# Editing a minibinder against a bacterial methylated-DNA--protein-cysteine methyltransferase

The target is a bacterial methylated-DNA--protein-cysteine methyltransferase.

Target sequence: MDKFKTHYDSPIGGITMIADGEALLGLWFDGHTEDADDDNAVWTDDLPIFGLAFRWLDEYFAGRKPKVHVPIRLEGTPFREEIWALLREVPYGETVSYGELAHRLESKHADGRKVSARAVGGAVHHNPVGIIVPCHRVIGADGSLTGYAGGLDVKARLLRLEGVLEKPD

Starting binder: DPDARLRKVAAELMRQNFEDATEEERKRLLSLLKKASPKTRDRVIFLLGASNDPKARQVLRDFAASQ

Here is the predicted structure of the unmutated complex.
Amino acid sequence: MDKFKTHYDSPIGGITMIADGEALLGLWFDGHTEDADDDNAVWTDDLPIFGLAFRWLDEYFAGRKPKVHVPIRLEGTPFREEIWALLREVPYGETVSYGELAHRLESKHADGRKVSARAVGGAVHHNPVGIIVPCHRVIGADGSLTGYAGGLDVKARLLRLEGVLEKPD
Amino acid sequence: DPDARLRKVAAELMRQNFEDATEEERKRLLSLLKKASPKTRDRVIFLLGASNDPKARQVLRDFAASQ
Repeated sequence: MDKFKTHYDSPIGGITMIADGEALLGLWFDGHTEDADDDNAVWTDDLPIFGLAFRWLDEYFAGRKPKVHVPIRLEGTPFREEIWALLREVPYGETVSYGELAHRLESKHADGRKVSARAVGGAVHHNPVGIIVPCHRVIGADGSLTGYAGGLDVKARLLRLEGVLEKPD
Repeated sequence: DPDARLRKVAAELMRQNFEDATEEERKRLLSLLKKASPKTRDRVIFLLGASNDPKARQVLRDFAASQ
């Protein structure tokens, strides 16, 4: 499978993206995960899926909810894929708790199987397509930011951009 | 290379708002869609349809009408 990668300079840090010819596979802030280190992916900006992704990021970092749709392909365990699908439902400028995500997943299971907030946190942390799949919108029930794969500073800045947090003085 | 040219032009237009694209730019994209290999063409067509952009859908309609 042919994979391609590109780089985007955001106001809050460099971003590496990986795609095939039809969908975005990964989006990570530089220096925070080895998942961005795919030596088999070919560097190019001249890929139409990256054009869509750049437009989405341009709109987002301008402080707007992006209106363009970027096809993504999320591959993981069934549990991770279910959590990532729920993450995509969390609206711009809103947050949910880890416990609430666990509850939403439990409500989809006919057998009443419990879902731990800790397991949800693991799945949220392993989200391969940051920002577009909005793992930064998941916070502690007490409002604490807790963890984020790109670092807590980045998470706070994303939430400030979306109007969830006030700018610090 | 018509495939490379299509990929480049499509990437540029997809990054900009298609509503701001000139008529000449849309006509160039349509021409390149006709010249490119089926594989490259089909990928661009898919992304135009997936983008949720009314002007991108117009390019798809124009291409279909030209078949």

Every structure here is computed, and every effect on binding is a prediction drawn from the modelled interface rather than a measurement.

## Helix 1, helix 3 and a neighbouring loop

The first design makes the edit A11Y in the binder's helix 1, where alanine rests against the target's D46 and L47. Compared with the starting binder, predicted binding is far worse. The model finds no convincing way to dock the variant, so there are no new contacts to read. The large ring may be hard to accommodate in this particular sequence. The starting binder remains the parent, the best design so far and the one that receives the next edit.

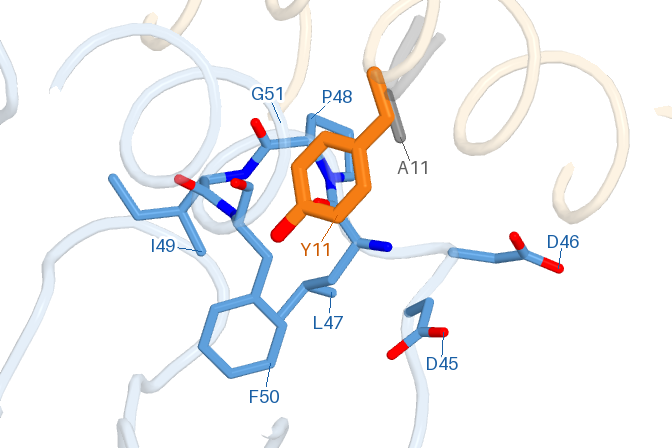
A11Y laid onto the parent's pose near target residues D45 to G51, with the old side chain gray, the new one orange and the target's residues blue. Only one of the repeated predictions is pictured each time, with dashes for its possible hydrogen bonds; the text counts only contacts that most of the models share.

R43T changes an arginine in the binder's helix 3 that lies against the target's G21. Adding this edit should make binding tighter. The threonine only grazes the target's G21 and E22, so new contacts do not explain the gain. Perhaps a long, flexible side chain costs more to hold at this edge than it gives back. R43T is carried into the new parent.

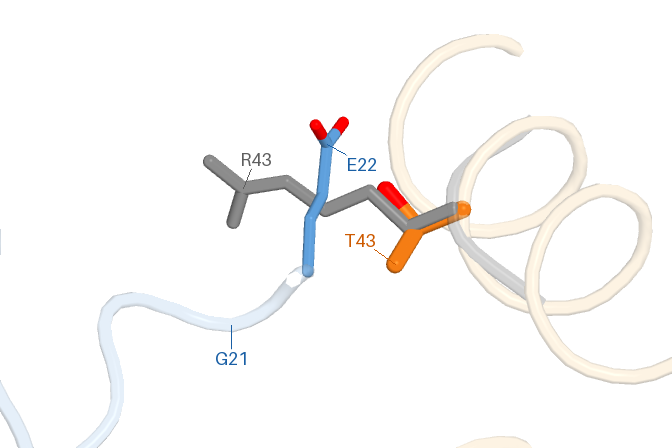
R43T beside the target's G21 and E22.

N52Q lengthens a residue in the binder loop after helix 3, where asparagine hydrogen-bonds to the backbone of the target's K67. The edit leaves the binder's predicted potency about the same. Glutamine leans on the target's H69 instead, and the binder's A50 loses its backbone hydrogen bond to that histidine. The new packing may roughly offset the lost bonds. The parent keeps N52.

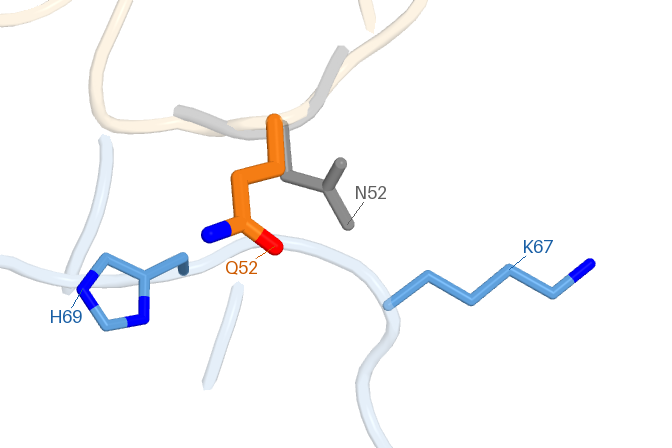
N52Q with the target's K67 and H69.

## Facing the target's helix from P48 to D58

The next design pairs R15E with L47A. The binder's R15, in helix 1, lies across the target's G51 and F54 and forms a salt bridge with its D58. The binder's L47, in helix 3, nestles among the target's E22, P48, I49, L52 and P71. In this variant, predicted recognition of the target is far poorer, and no reliable pose emerges. Glutamate would put a negative charge near an aspartate, and alanine would leave a largely hydrophobic patch underfilled. Either could be responsible, and both are dropped.

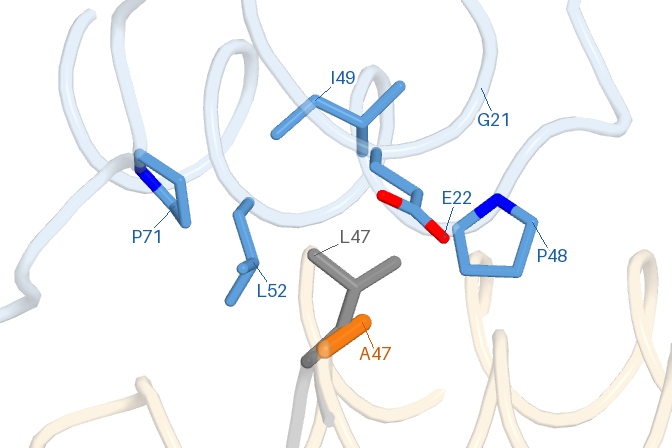
L47A laid onto the parent's pose among the target's G21, E22, P48, I49, L52 and P71.

R15I puts a branched hydrocarbon in place of the same arginine, the partner of the target's G51, F54 and D58. Set against the parent, this design is computed to be far worse, and its placement on the target is uncertain. Isoleucine has neither the reach nor the charge to pair with the target's D58, which is a likely reason. R15 stays.

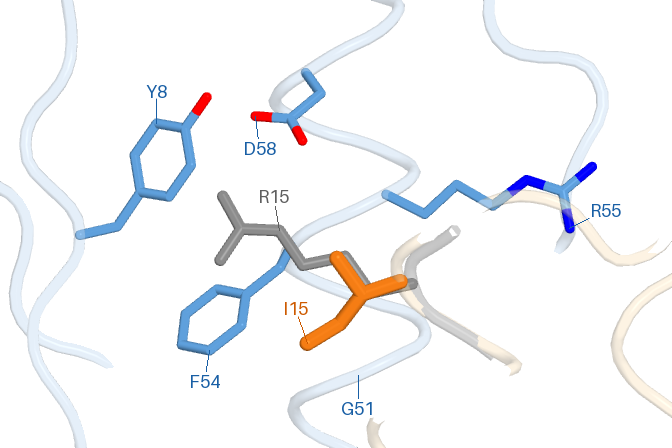
R15I with the target's Y8, G51, F54, R55 and D58.

A10I enlarges a helix 1 alanine that touches the target's P48. This edit should weaken binding. Isoleucine meets the same proline and finds no additional partner. The contacts do not explain the loss, though isoleucine branches close to the backbone and suits a helix less well than alanine does. The parent keeps A10.

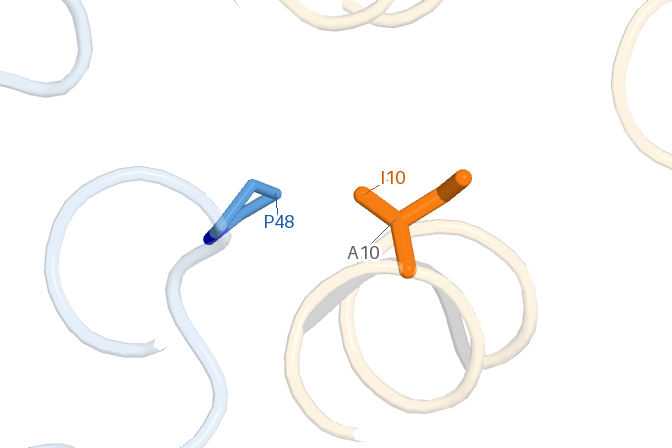
A10I next to the target's P48.

R7Y, A11M and T43K arrive together. In the binder's helix 1, R7 touches the target's P48 and A11 touches its D46 and L47, while T43 in helix 3 skims the target's G21 and E22. The trio is predicted to render the binder far less potent, with no dependable pose. Lysine restores a long positive side chain where removing one appeared to help, but the two helix 1 edits could matter just as much. None is kept.

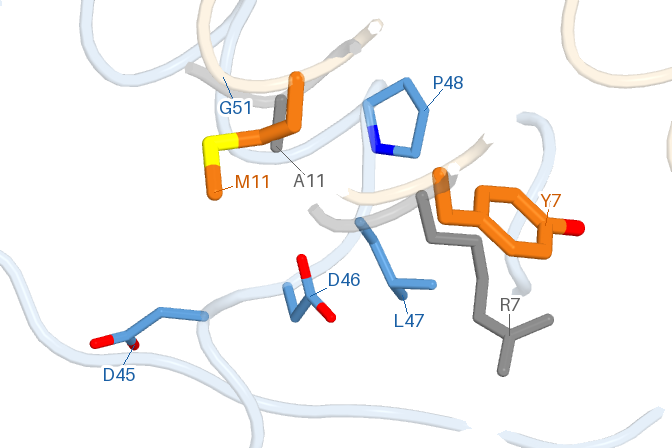
A11M and R7Y near the target's D45, D46, L47, P48 and G51.

Next come A11G and A50I. The binder's A11 sits against the target's D46 and L47. Its A50, in helix 3, contacts the target's P71 and makes a backbone hydrogen bond to the target's H69. Modelled recognition is far poorer in this variant, which does not settle into a trustworthy pose. Glycine removes a packing surface and tends to loosen helices, while isoleucine may crowd a spot where the chains approach closely. The two effects cannot be separated, and both alanines stay.

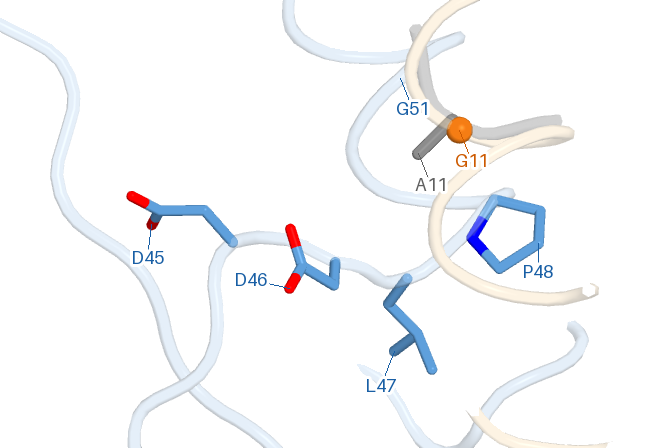
A11G near the target's D45, D46, L47, P48 and G51.

## Around the target's D58, P48 and L52

R15L offers leucine in place of the binder arginine that lies on the target's G51 and F54 and pairs with its D58. Relative to the parent, the prediction is far worse. Leucine keeps the contacts with the target's G51 and F54, and the binder's Q16 even gains a backbone hydrogen bond to the target's R55, but the salt bridge is gone. Leucine is comfortable in helices, so this result, together with R15I, points to the charge pair as the missing ingredient. The edit is dropped.

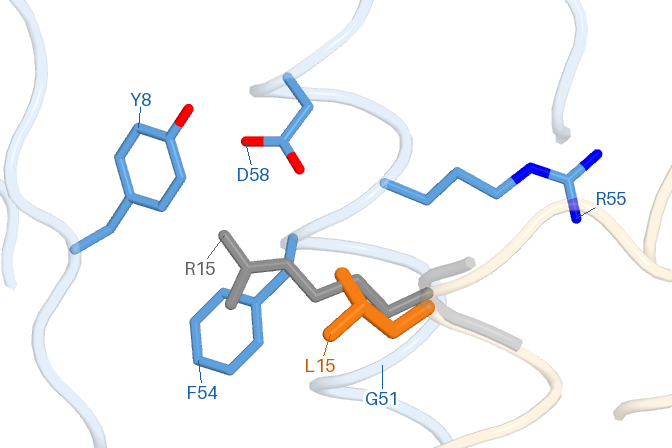
R15L with the target's Y8, G51, F54, R55 and D58.

A10M and R15Y change two helix 1 residues, the alanine on the target's P48 and the arginine that spans the target's G51, F54 and D58. Adding the pair should make binding far weaker. No credible pose is found. Tyrosine cannot supply the salt bridge, which fits the other edits at position 15, and methionine's share of the loss is unknown. The parent is unchanged.

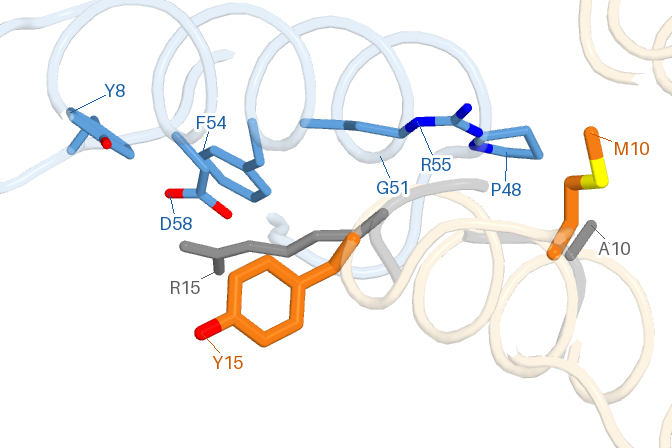
R15Y and A10M laid onto the parent's pose with the target's Y8, P48, G51, F54, R55 and D58.

L47D swaps the binder's helix 3 leucine, surrounded by the target's E22, P48, I49, L52 and P71, for aspartate. This renders the binder far less potent in the prediction, and the complex has no well-defined arrangement. Burying a carboxylate among hydrophobic side chains means stripping away its water, and the target's E22 would probably repel it as well. The binder keeps its leucine.

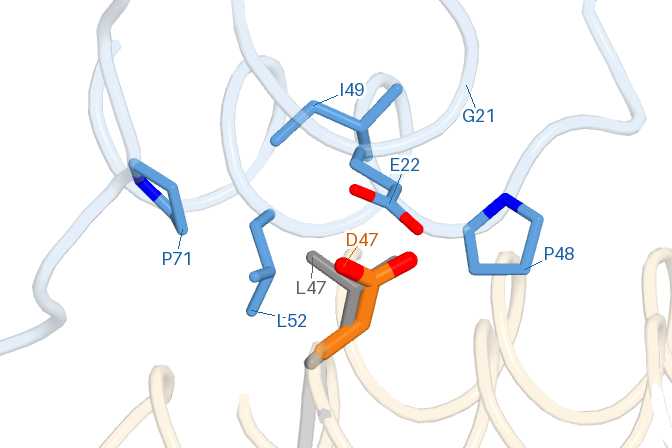
L47D laid onto the parent's pose among the target's G21, E22, P48, I49, L52 and P71.

M14L comes with R61E. The binder's M14, in helix 1, fits against the target's P48, G51 and L52, while R61 in helix 4 has no consistent contact with the target. In this variant, predicted recognition is better. Leucine touches the same residues as methionine, E61 also makes no lasting contact, and the binder's A50 loses its backbone hydrogen bond to the target's H69. These contacts do not account for the gain. Leucine may fill the site with less flexibility, or glutamate may help through the binder's overall charge or fold. Both edits enter the new parent.

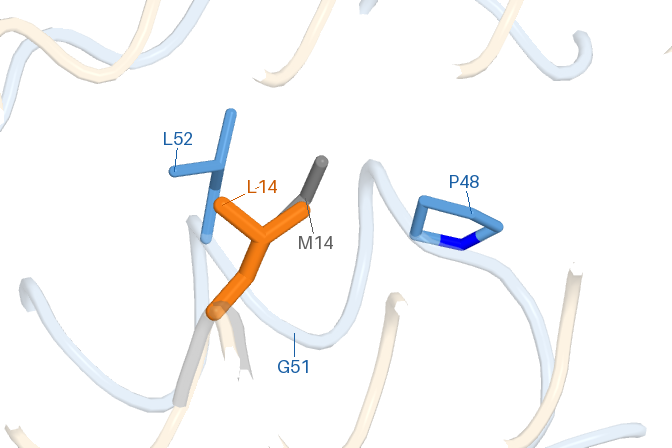
M14L against the target's P48, G51 and L52.

## Helix 1 and the contacts with the target's R55

A11V, L14I and N17D form the next design. The binder's A11 touches the target's D46 and L47, its L14 touches the target's P48, G51 and L52, and its N17, in the loop after helix 1, rests on the target's R55. Against the parent, computed binding is far worse. Valine adds a contact with the target's P48 and isoleucine keeps leucine's partners. However, aspartate hardly reaches the target's R55, and the binder's R15 slips off the target's G51. Two side chains branching near the backbone may unsettle helix 1, although no single edit can be blamed. All three are discarded.

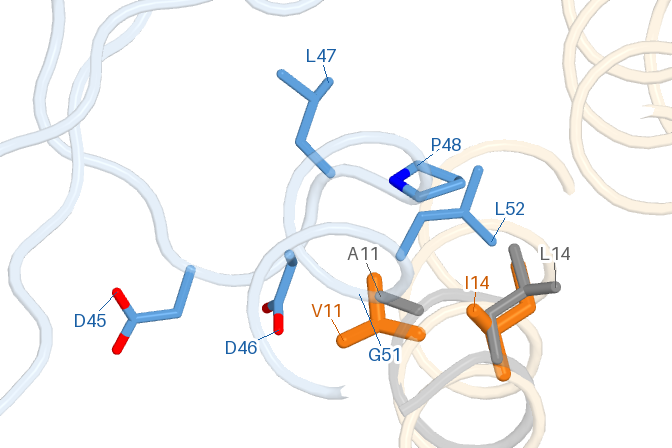
A11V and L14I with the target's D45, D46, L47, P48, G51 and L52.

A11Y returns, now on a parent carrying R43T, M14L and R61E, with the alanine still against the target's D46 and L47. Adding it here should make binding tighter. Tyrosine keeps those partners and extends to the target's P48, G51 and F54. The binder's L14 and Q16 gain backbone hydrogen bonds to the target's R55, while its K8 loses touch with the target's D46.

The broad ring probably helps by covering more of the target's helix, where glycine leaves room. Yet the same edit was predicted to do far worse in the starting binder, so its value depends on the surrounding sequence. L14, about one helical turn away, is a plausible enabler, but no design isolates it. A11Y joins the parent.

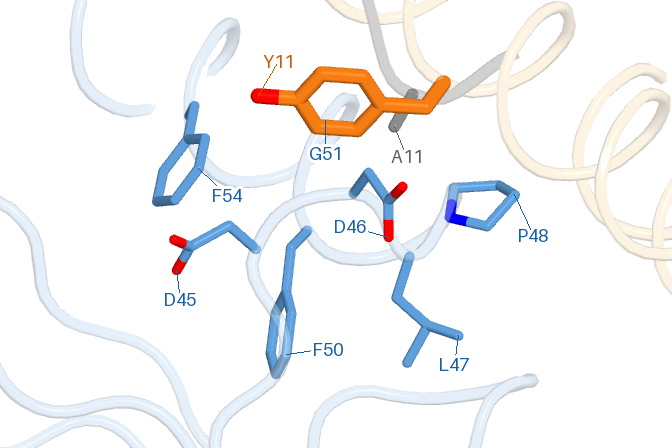
A11Y with the target's D45, D46, L47, P48, F50, G51 and F54.

R15M, F46W and D53K are applied together. The binder's R15 contacts the target's G51 and F54 and pairs with its D58. F46, in the binder's helix 3, lies on the target's E22 and P71, and D53 in the following loop forms a salt bridge with the target's R55. The combination is expected to render the binder far less potent, and it yields no clear docking arrangement. It removes the partners for two salt bridges and could put a lysine beside the target's arginine. Those are likely causes, so little can be said about tryptophan. The parent stands.

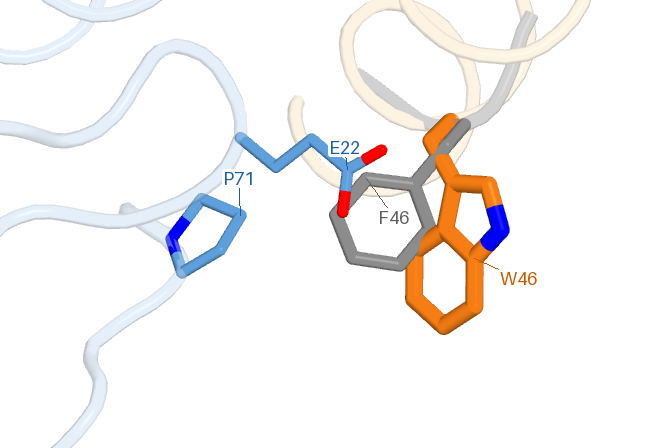
F46W laid onto the parent's pose beside the target's E22 and P71.

Another design combines L13F, F18P and F46Y. The binder's L13, in helix 1, brushes the target's R55, its loop residue F18 has no regular partner on the target, and its F46 lies on the target's E22 and P71. In this variant, recognition is predicted to be better. F13 makes no persistent contact, P18 now rests against the target's R55, and Y46 keeps the old ring's partners. The binder's Y11 also shifts, gaining the target's F50 and losing its P48 and F54. Proline may steady the loop, and tyrosine's hydroxyl may suit a polar edge, but the credit cannot be divided. All three edits are kept.

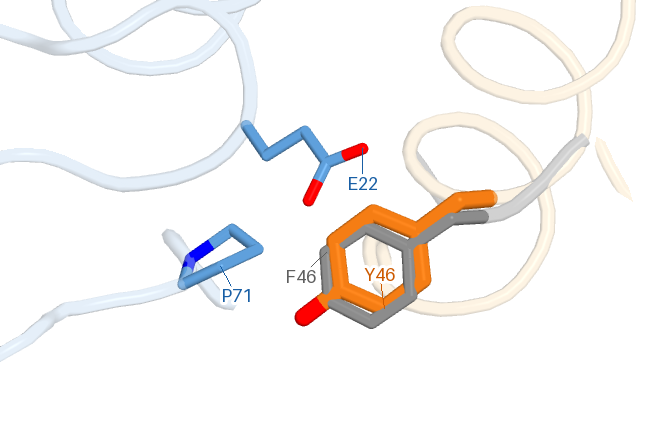
F46Y beside the target's E22 and P71.

## The whole interface

That design is the best overall, carrying A11Y, L13F, M14L, F18P, R43T, F46Y and R61E. Its interface is modelled with confidence, and it is predicted to bind far better than the starting binder.

Final binder: DPDARLRKVAYEFLRQNPEDATEEERKRLLSLLKKASPKTRDTVIYLLGASNDPKARQVLEDFAASQ

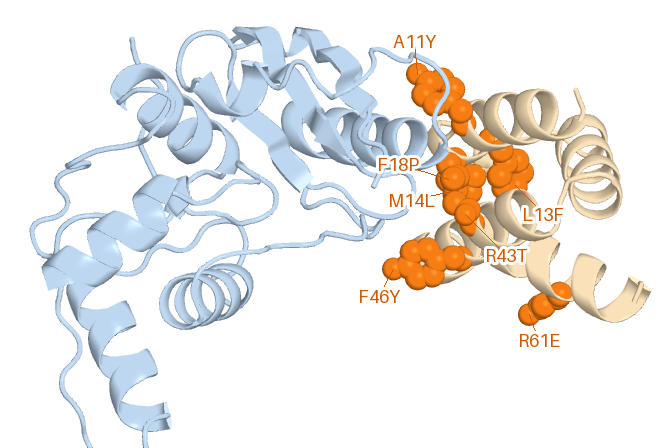
The whole final complex, with the target pale blue, the binder pale orange and the side chains that differ from the start shown as orange spheres.

The predictions favor a hydrophobic centre over the target's P48, I49 and L52, supplied by leucines at binder positions 14 and 47. Tyrosine at binder position 11 extends that surface, though it helps only in the later sequence. Alanine is preferred to isoleucine at position 10, and a short threonine to arginine at position 43. An aromatic ring at 46 and alanine at 50 cover the target's P71, although neither position was varied alone.

Around that centre, the predictions favor matched polar partners. The clearest is arginine at binder position 15, facing the target's D58, since every design that replaces it is predicted to be far worse. The target's R55 is met by the binder's D53 and P18 and by the backbone of its L14 and Q16, though the binder's K55 leaves a like charge nearby. The binder's S51 and N52 hydrogen-bond to the target's backbone at H69 and K67 respectively, and glutamine does about as well at binder position 52.

The predictions argue against removing the charge at binder position 15 or burying an acid at binder position 47. More tentatively, they disfavor side chains that branch near the backbone on the contact face of helix 1.